# Side-chain swaps in a nanobody directed at a Flavobacteriales protein

The binder covers a patch of strands and adjoining loops on a glycosyl-hydrolase 97 N-terminal domain-containing protein from Flavobacteriales. The target sequence may represent a single domain. All structures are computed, and all effects on binding are predicted from them, not measured.

Target: MRPLLLAPLVVLVACSGAKDVPLAEWNSPFSVQAASIENDTLNVTVQYGGGFREHAFRLVADEAATKSLPRQLPIRIEHESNGDMGRALIAEERAFDLRHLRDPSQGRIVLHLTGWDSPLEYVYLQ

Starting nanobody (VHH): QVKLEESGGGSVQTGGSLRLTCAASGRTSSIKIVGWFRQAPGKEREFVSGINWRGSTTGYADSVKGRFTISRDNAKNTVDLQMNSLKPEDTAIYYCAAGKPGSPYLPESKYNYWGQGTQVTVSS

Structure prediction before any mutation:
Amino acid sequence: MRPLLLAPLVVLVACSGAKDVPLAEWNSPFSVQAASIENDTLNVTVQYGGGFREHAFRLVADEAATKSLPRQLPIRIEHESNGDMGRALIAEERAFDLRHLRDPSQGRIVLHLTGWDSPLEYVYLQ
Amino acid sequence: QVKLEESGGGSVQTGGSLRLTCAASGRTSSIKIVGWFRQAPGKEREFVSGINWRGSTTGYADSVKGRFTISRDNAKNTVDLQMNSLKPEDTAIYYCAAGKPGSPYLPESKYNYWGQGTQVTVSS
């Protein structure tokens, strides 16, 4: 019988205030205003609130595309505000490399971006 | 080493439009962001709108969203602020400012160069 199952590791992380920026959560709100693919690049215009700090964006894909032909792959963009409390409305162009999403057995894949109604066709030649 | 000159200010009635222009000269290669600020009588100067030098990022204060449009003309080294649907609350001296790289638009400390300001007056 083990009475110490819940001995919490001492949490030395009690971040507060502006100088104690919390760990990135990648769940800050934003919207997609434009999206297109050129060559191997997904170009997106993102809109968010801010103005005091730099923001980060990353492209995330589901583990596997569908078995359909052409393959269908859900993708999303995640936003980290870095604790920016600014209330300016910012619109910004961001670019993401798509080469890691290629299906080597196919010449194209259809990407479904969360927050964008139109499928995005990524055409590549092996 | 950068000089900024505002133009386009003046008087209009409520609901009117004005276009402000900020012309940059000198070492413009050092400019990464341009912002418009305004100061009404008896108030602190506040951010209005900003744009990066490439024109790929724009920002607007909540009070001017949907009414003001910032744009950049690379060929002329100018930044314009189109102000539509003007209200008496928009009455202020409008300043063009230019500054350091990055996305923070709101802090005045990011802006190293300032124009002399141009008056905008919106009457009822």

Numbering is sequential along each chain and follows no antibody scheme. At the start, binder S56 and T58 in CDR2 and Y60 in the framework form backbone hydrogen bonds with target strand residues E93, A91 and L89, respectively. CDR3 lies against the target loop containing G51 and F52. Each step alters the parent, the best binder design so far.

Step 1. The swap is T to L at position 58, where threonine pairs with the backbone of target A91. A large loss is predicted. No reliable binding pose emerges, and a contact made through the backbone does not explain why the side chain matters.

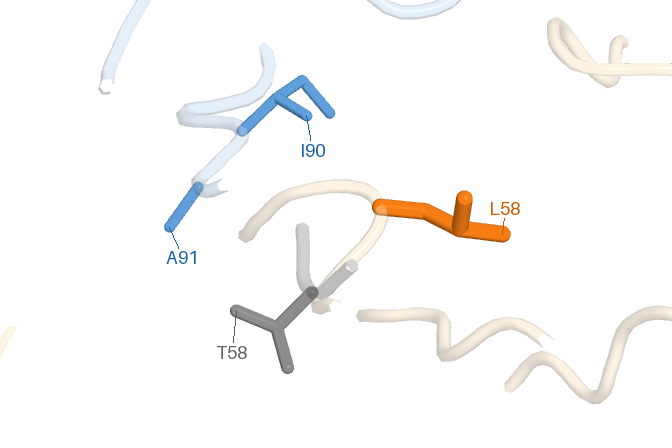
T to L at position 58 is overlaid on the parent pose near target I90 and A91, with the old side chain gray, the new one orange and target residues blue. Throughout, dashed lines are the polar contacts of just the one model drawn; some don't hold up in repeat predictions, and the text doesn't count them.

Step 2. Binder T57 rests against target E92, and the swap is T to Y at position 57. This is expected to reduce affinity sharply. The variant cannot be placed with confidence, perhaps because the ring is too bulky beside the paired strands.

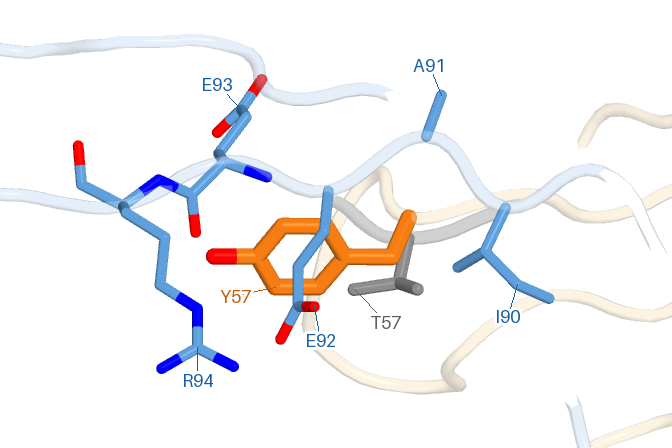
T to Y at position 57 is overlaid on the parent pose beside target I90 through R94.

Step 3. This step combines N to R at position 52, K to L at position 100 and L to G at position 106. Of these, only L106 has steady contacts, bonding to the backbone of target G51 and nestling against target G51, F52 and A88. The modelled interface deteriorates severely, leaving no dependable pose. Lost leucine packing is a plausible cause, though the swaps are not separated.

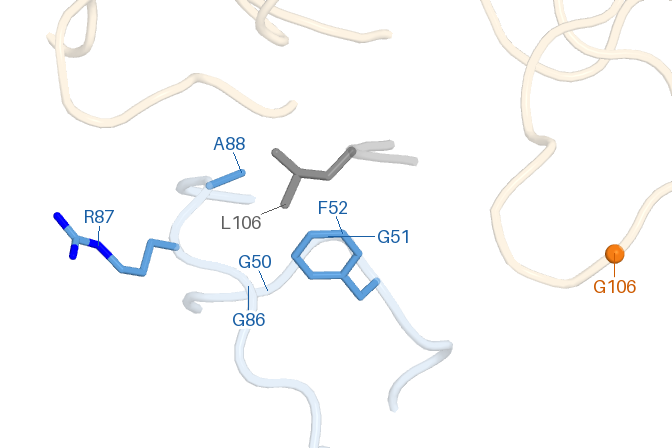
L to G at position 106 is overlaid on the parent pose near target G51, F52 and A88.

Step 4. The swaps are S to Y at position 56, T to H at position 57 and L to M at position 106. The old residues touch target E93, E92 and the patch around F52, respectively. The set is predicted to be strongly deleterious. Its placement is uncertain, possibly because the new rings crowd the target strand.

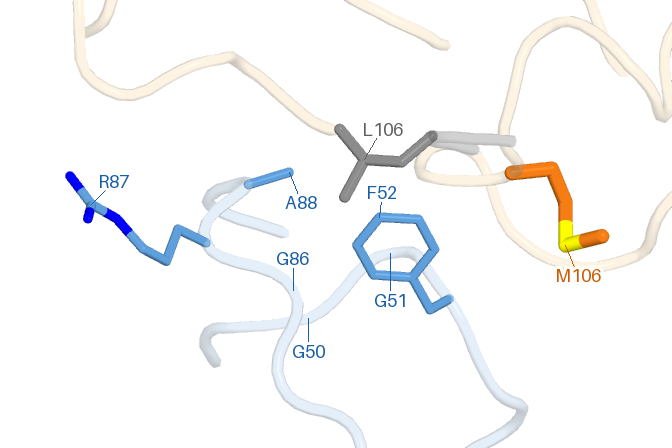
L to M at position 106 is overlaid on the parent pose near target G51, F52 and A88.

Step 5. A single swap, L to Y at position 106, replaces the leucine lying against target G51, F52 and A88. The predicted loss is large. No convincing pose results, suggesting that this niche suits leucine better than a longer, rigid aromatic group.

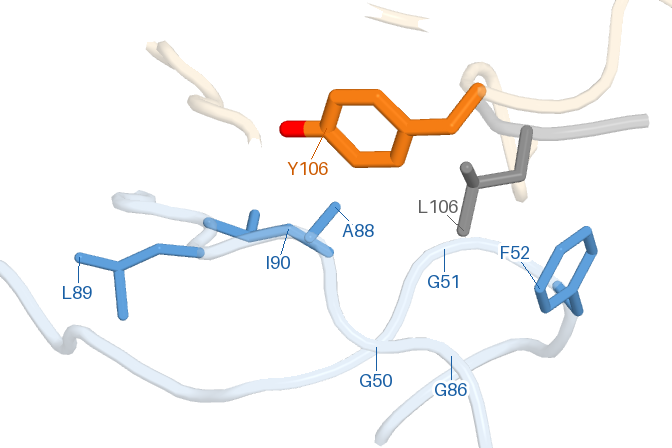
L to Y at position 106 appears with target G51, F52, A88 and their neighbours.

Step 6. In CDR3, P to N at position 107 replaces a proline that leans on target F52. This is predicted to be beneficial, and the variant becomes the parent. N107 only grazes that ring, while binder Y105 gains contact with target F52 and R53, giving up its backbone bond to target G51 and its packing with target I90. Binder P104 also stops packing against target F52. Removing proline's constraint may let the loop settle more favorably.

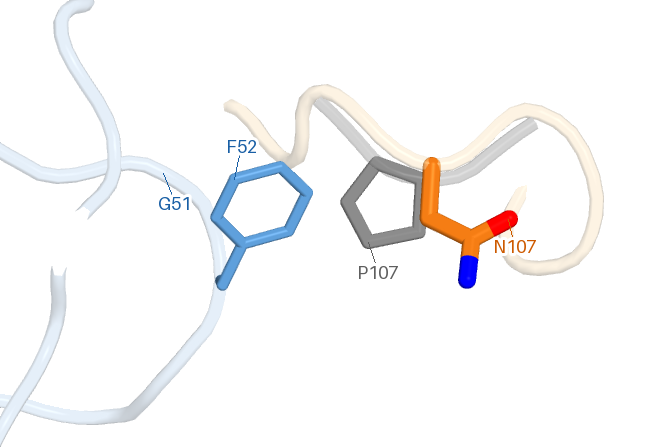
P to N at position 107 appears beside target G51 and F52.

Step 7. The new parent receives T to L at position 58, where threonine still pairs with target A91. The swap is expected to reduce affinity greatly. No trustworthy pose is found, so the CDR3 change appears insufficient to accommodate this leucine.

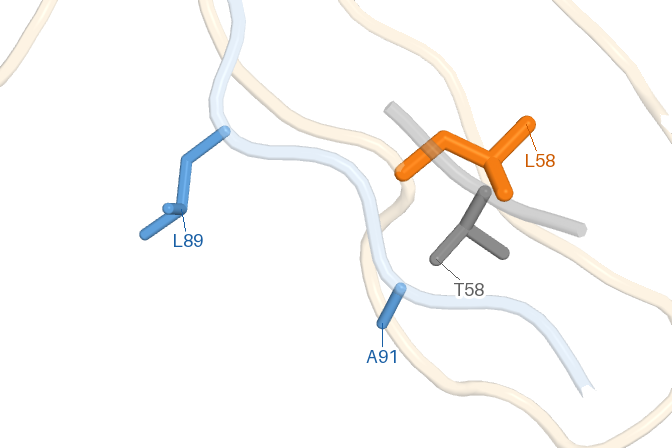
T to L at position 58 appears beside target L89 and A91.

Step 8. The swap Y to N at position 105 removes a CDR3 ring lying against target G51, F52 and R53. The modelled interface improves, and N105 is carried forward. It merely brushes target G51 and F52, so added contact cannot explain the gain. A small polar residue may fit the loop with less strain.

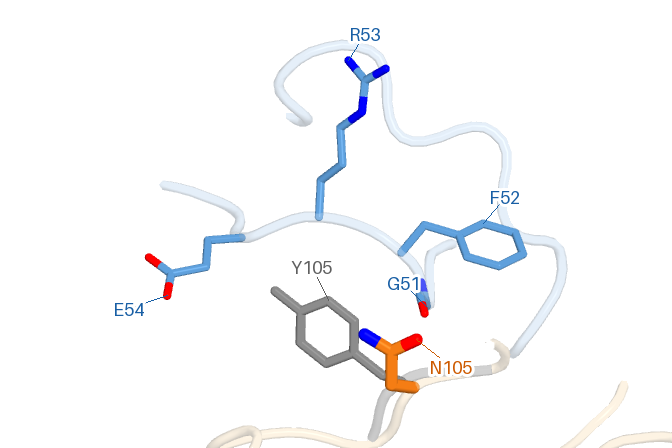
Y to N at position 105 appears with target G51 through E54.

Step 9. Binder N107 now sits against target F52, and N to P at position 107 restores the starting residue. A large predicted loss follows. The binder has no well-defined placement, consistent with proline restricting the loop unfavorably.

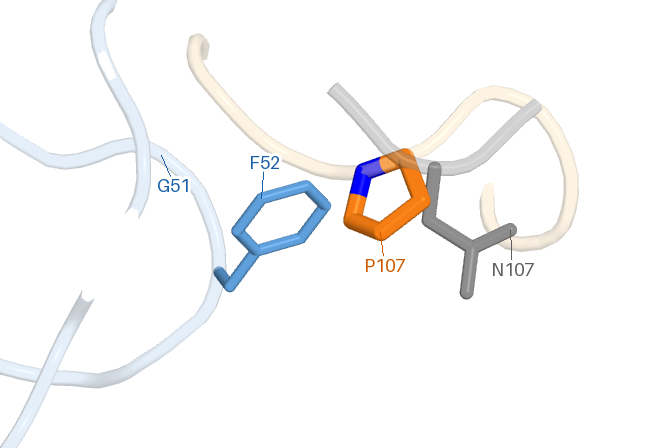
N to P at position 107 is overlaid on the parent pose near target G51 and F52.

Step 10. This step joins S to D at position 56, G to Y at position 59 and P to N at position 104. S56 pairs with target E93, G59 skims target L89 and I90, and P104 skims target G51 and I90. The combination is predicted to be highly deleterious and yields no reliable pose. Repulsion between the aspartate and target E93 could contribute, as could added bulk or altered loop shape.

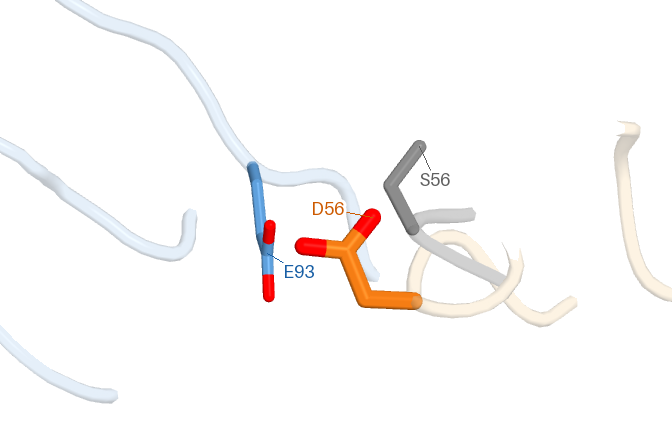
S to D at position 56 is overlaid on the parent pose beside target E93.

Step 11. The swaps are T to S at position 57, T to L at position 58 and N to P at position 107, whose old residues contact target E92, A91 and F52, respectively. The modelled interface deteriorates markedly, and the pose is unresolved. Both the leucine and the proline have been unfavorable alone, so either could contribute.

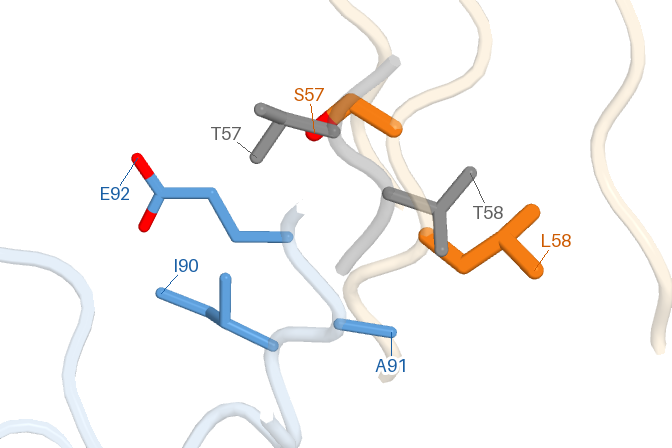
T to S at position 57 and T to L at position 58 are overlaid on the parent pose near target I90, A91 and E92.

Step 12. Here T to S at position 57 and T to L at position 58 accompany G to R at position 102. The threonines contact target E92 and A91, while G102 in CDR3 has no steady partner. The set is expected to enhance affinity, and all three swaps enter the parent. Binder S57 and S103 now hydrogen-bond to target E92, L58 keeps the backbone pairing, and R102 makes no lasting contact. Small hydroxyl groups suit a carboxylate, and arginine may complement the acidic surface from a distance, but no single swap can be credited.

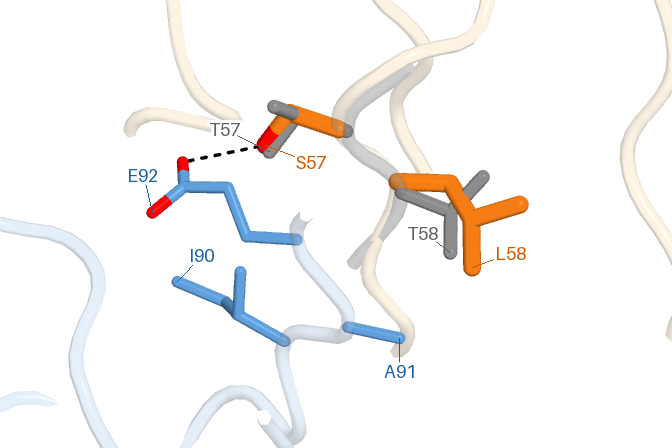
T to S at position 57 and T to L at position 58 appear with target I90, A91 and E92.

Step 13. The swaps are N to D at position 52, R to N at position 102 and P to V at position 104. The first two residues lack steady contacts, and the proline grazes target G51 and I90. A loss is predicted. Binder N102 gains a hydrogen bond to target E54, but S103 loses its bond to target E92, and S56 and S57 lose packing along the strand. A more negative binder may suit these glutamates less well.

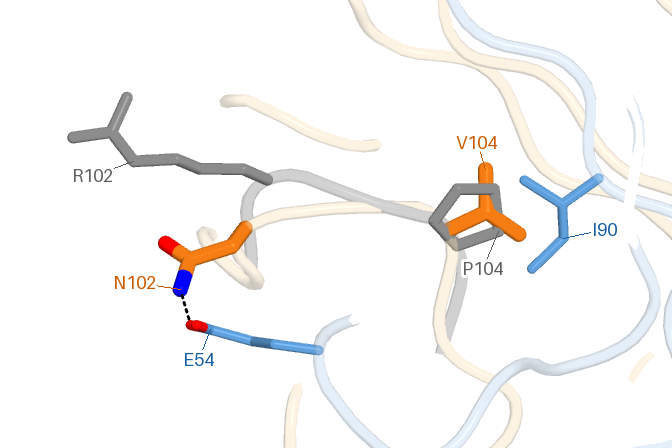
P to V at position 104 and R to N at position 102 appear with target E54 and I90.

Step 14. This step makes S to G at position 57, P to L at position 104 and L to V at position 106. S57 bonds to target E92, P104 lightly touches target G51 and I90, and L106 covers target G51 and F52. The predicted loss is large. Valine preserves leucine's contacts, but the hydrogen bonds to target E92 vanish, along with binder S56's backbone pairing and N107's packing. Removing the serine hydroxyl may be part of the cause.

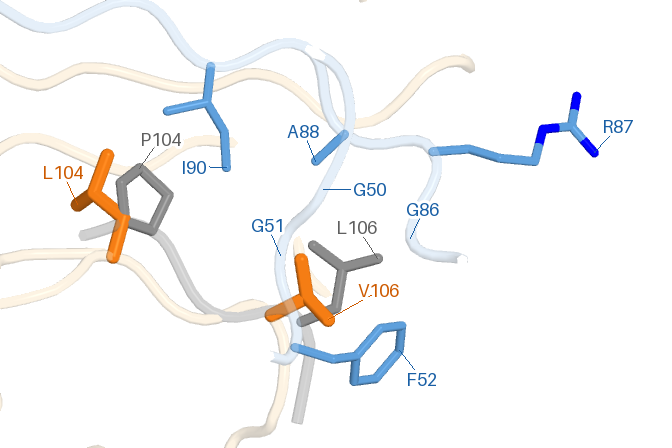
L to V at position 106 and P to L at position 104 appear near target G51, F52, A88 and I90.

Step 15. The current parent receives N to P at position 107, where asparagine rests on target F52. This is predicted to be strongly deleterious. No credible pose remains, reinforcing the inference that proline's backbone restriction is unsuitable here.

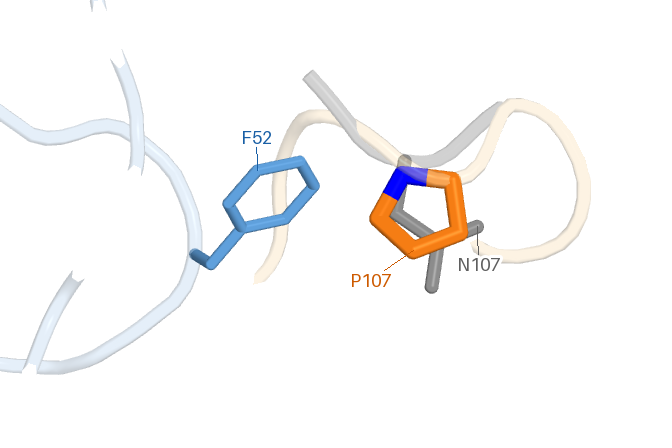
N to P at position 107 is overlaid on the parent pose beside target F52.

Step 16. The swap N to M at position 105 replaces a residue in faint contact with target G51 and F52. The modelled interface deteriorates greatly. M105 gains a backbone bond to target G51, yet binder S56 loses its backbone pairing, and target E92 loses S57's packing and S103's hydrogen bond. The larger side chain may shift CDR3 at the expense of the strand contacts.

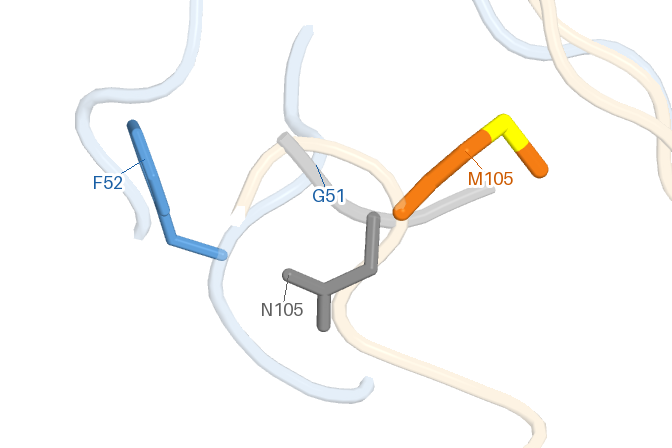
N to M at position 105 appears beside target G51 and F52.

Step 17. Binder P104 only brushes target G51 and I90, and the swap is P to S at position 104. It is expected to reduce affinity substantially. The pose becomes uncertain, suggesting that this proline matters by shaping CDR3.

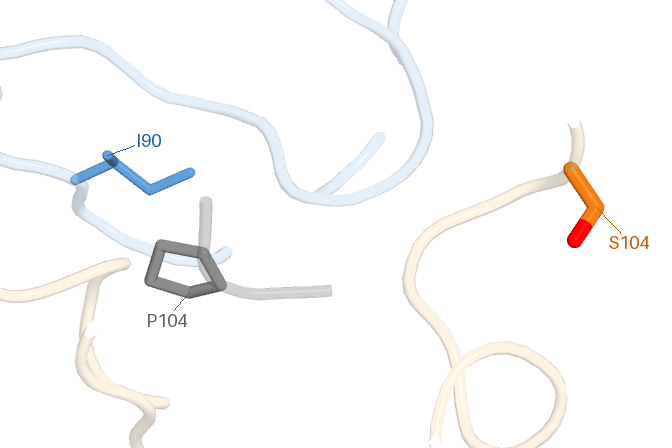
P to S at position 104 is overlaid on the parent pose near target I90.

Step 18. The swaps are S to N at position 57, L to T at position 58 and P to L at position 104. The old residues respectively bond to target E92, pair with target A91, and graze target G51 and I90. A large loss is predicted. Binder N57 bonds to the backbone of target E93 instead of to E92, T58 keeps the pairing, and S103 loses its bond to target E92. Weaker engagement of that glutamate and loss of the proline are both plausible causes.

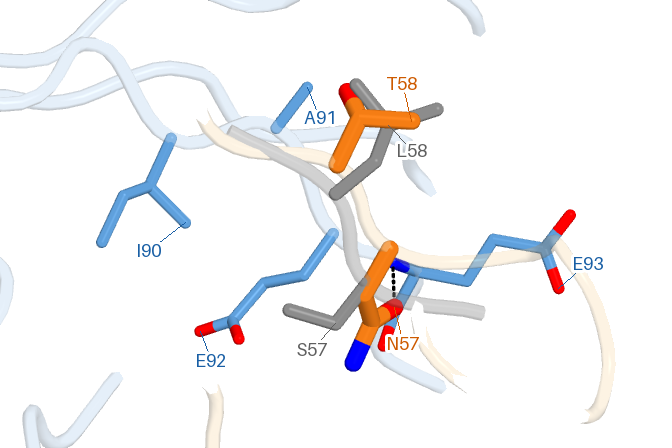
S to N at position 57 and L to T at position 58 appear with target I90 through E93.

The best design is that of step 12, with a confidently modelled interface and a large predicted gain over the start. It carries S57, L58, R102, N105 and N107.

Final nanobody: QVKLEESGGGSVQTGGSLRLTCAASGRTSSIKIVGWFRQAPGKEREFVSGINWRGSSLGYADSVKGRFTISRDNAKNTVDLQMNSLKPEDTAIYYCAAGKPRSPNLNESKYNYWGQGTQVTVSS

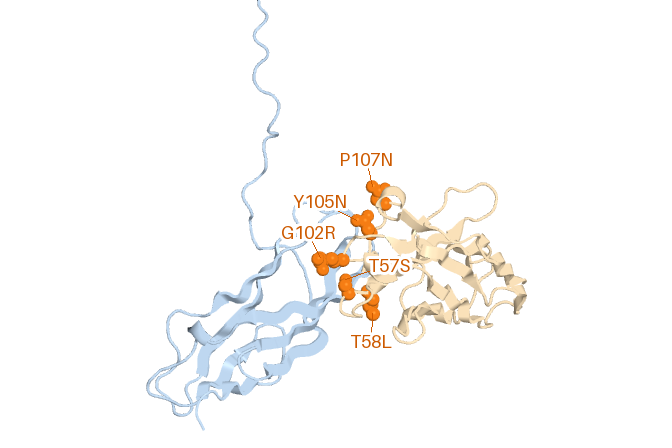
The whole final complex shows the target in pale blue, the binder in pale orange and the side chains that differ from the start as orange spheres.

The predictions favor a binder whose backbone at positions 56, 58 and 60 pairs with target E93, A91 and L89, with serines at 57 and 103 offering hydrogen bonds to target E92. At the target's G51 and F52 loop, they favor an aliphatic leucine at binder position 106, flanked by small polar asparagines, with proline retained at 104. Binder L58 and R102 are supported only in combination with S57. The predictions argue against tyrosine at 57 or 106, large side chains at 105, proline at 107 and, more tentatively, added negative charge near the target's glutamates.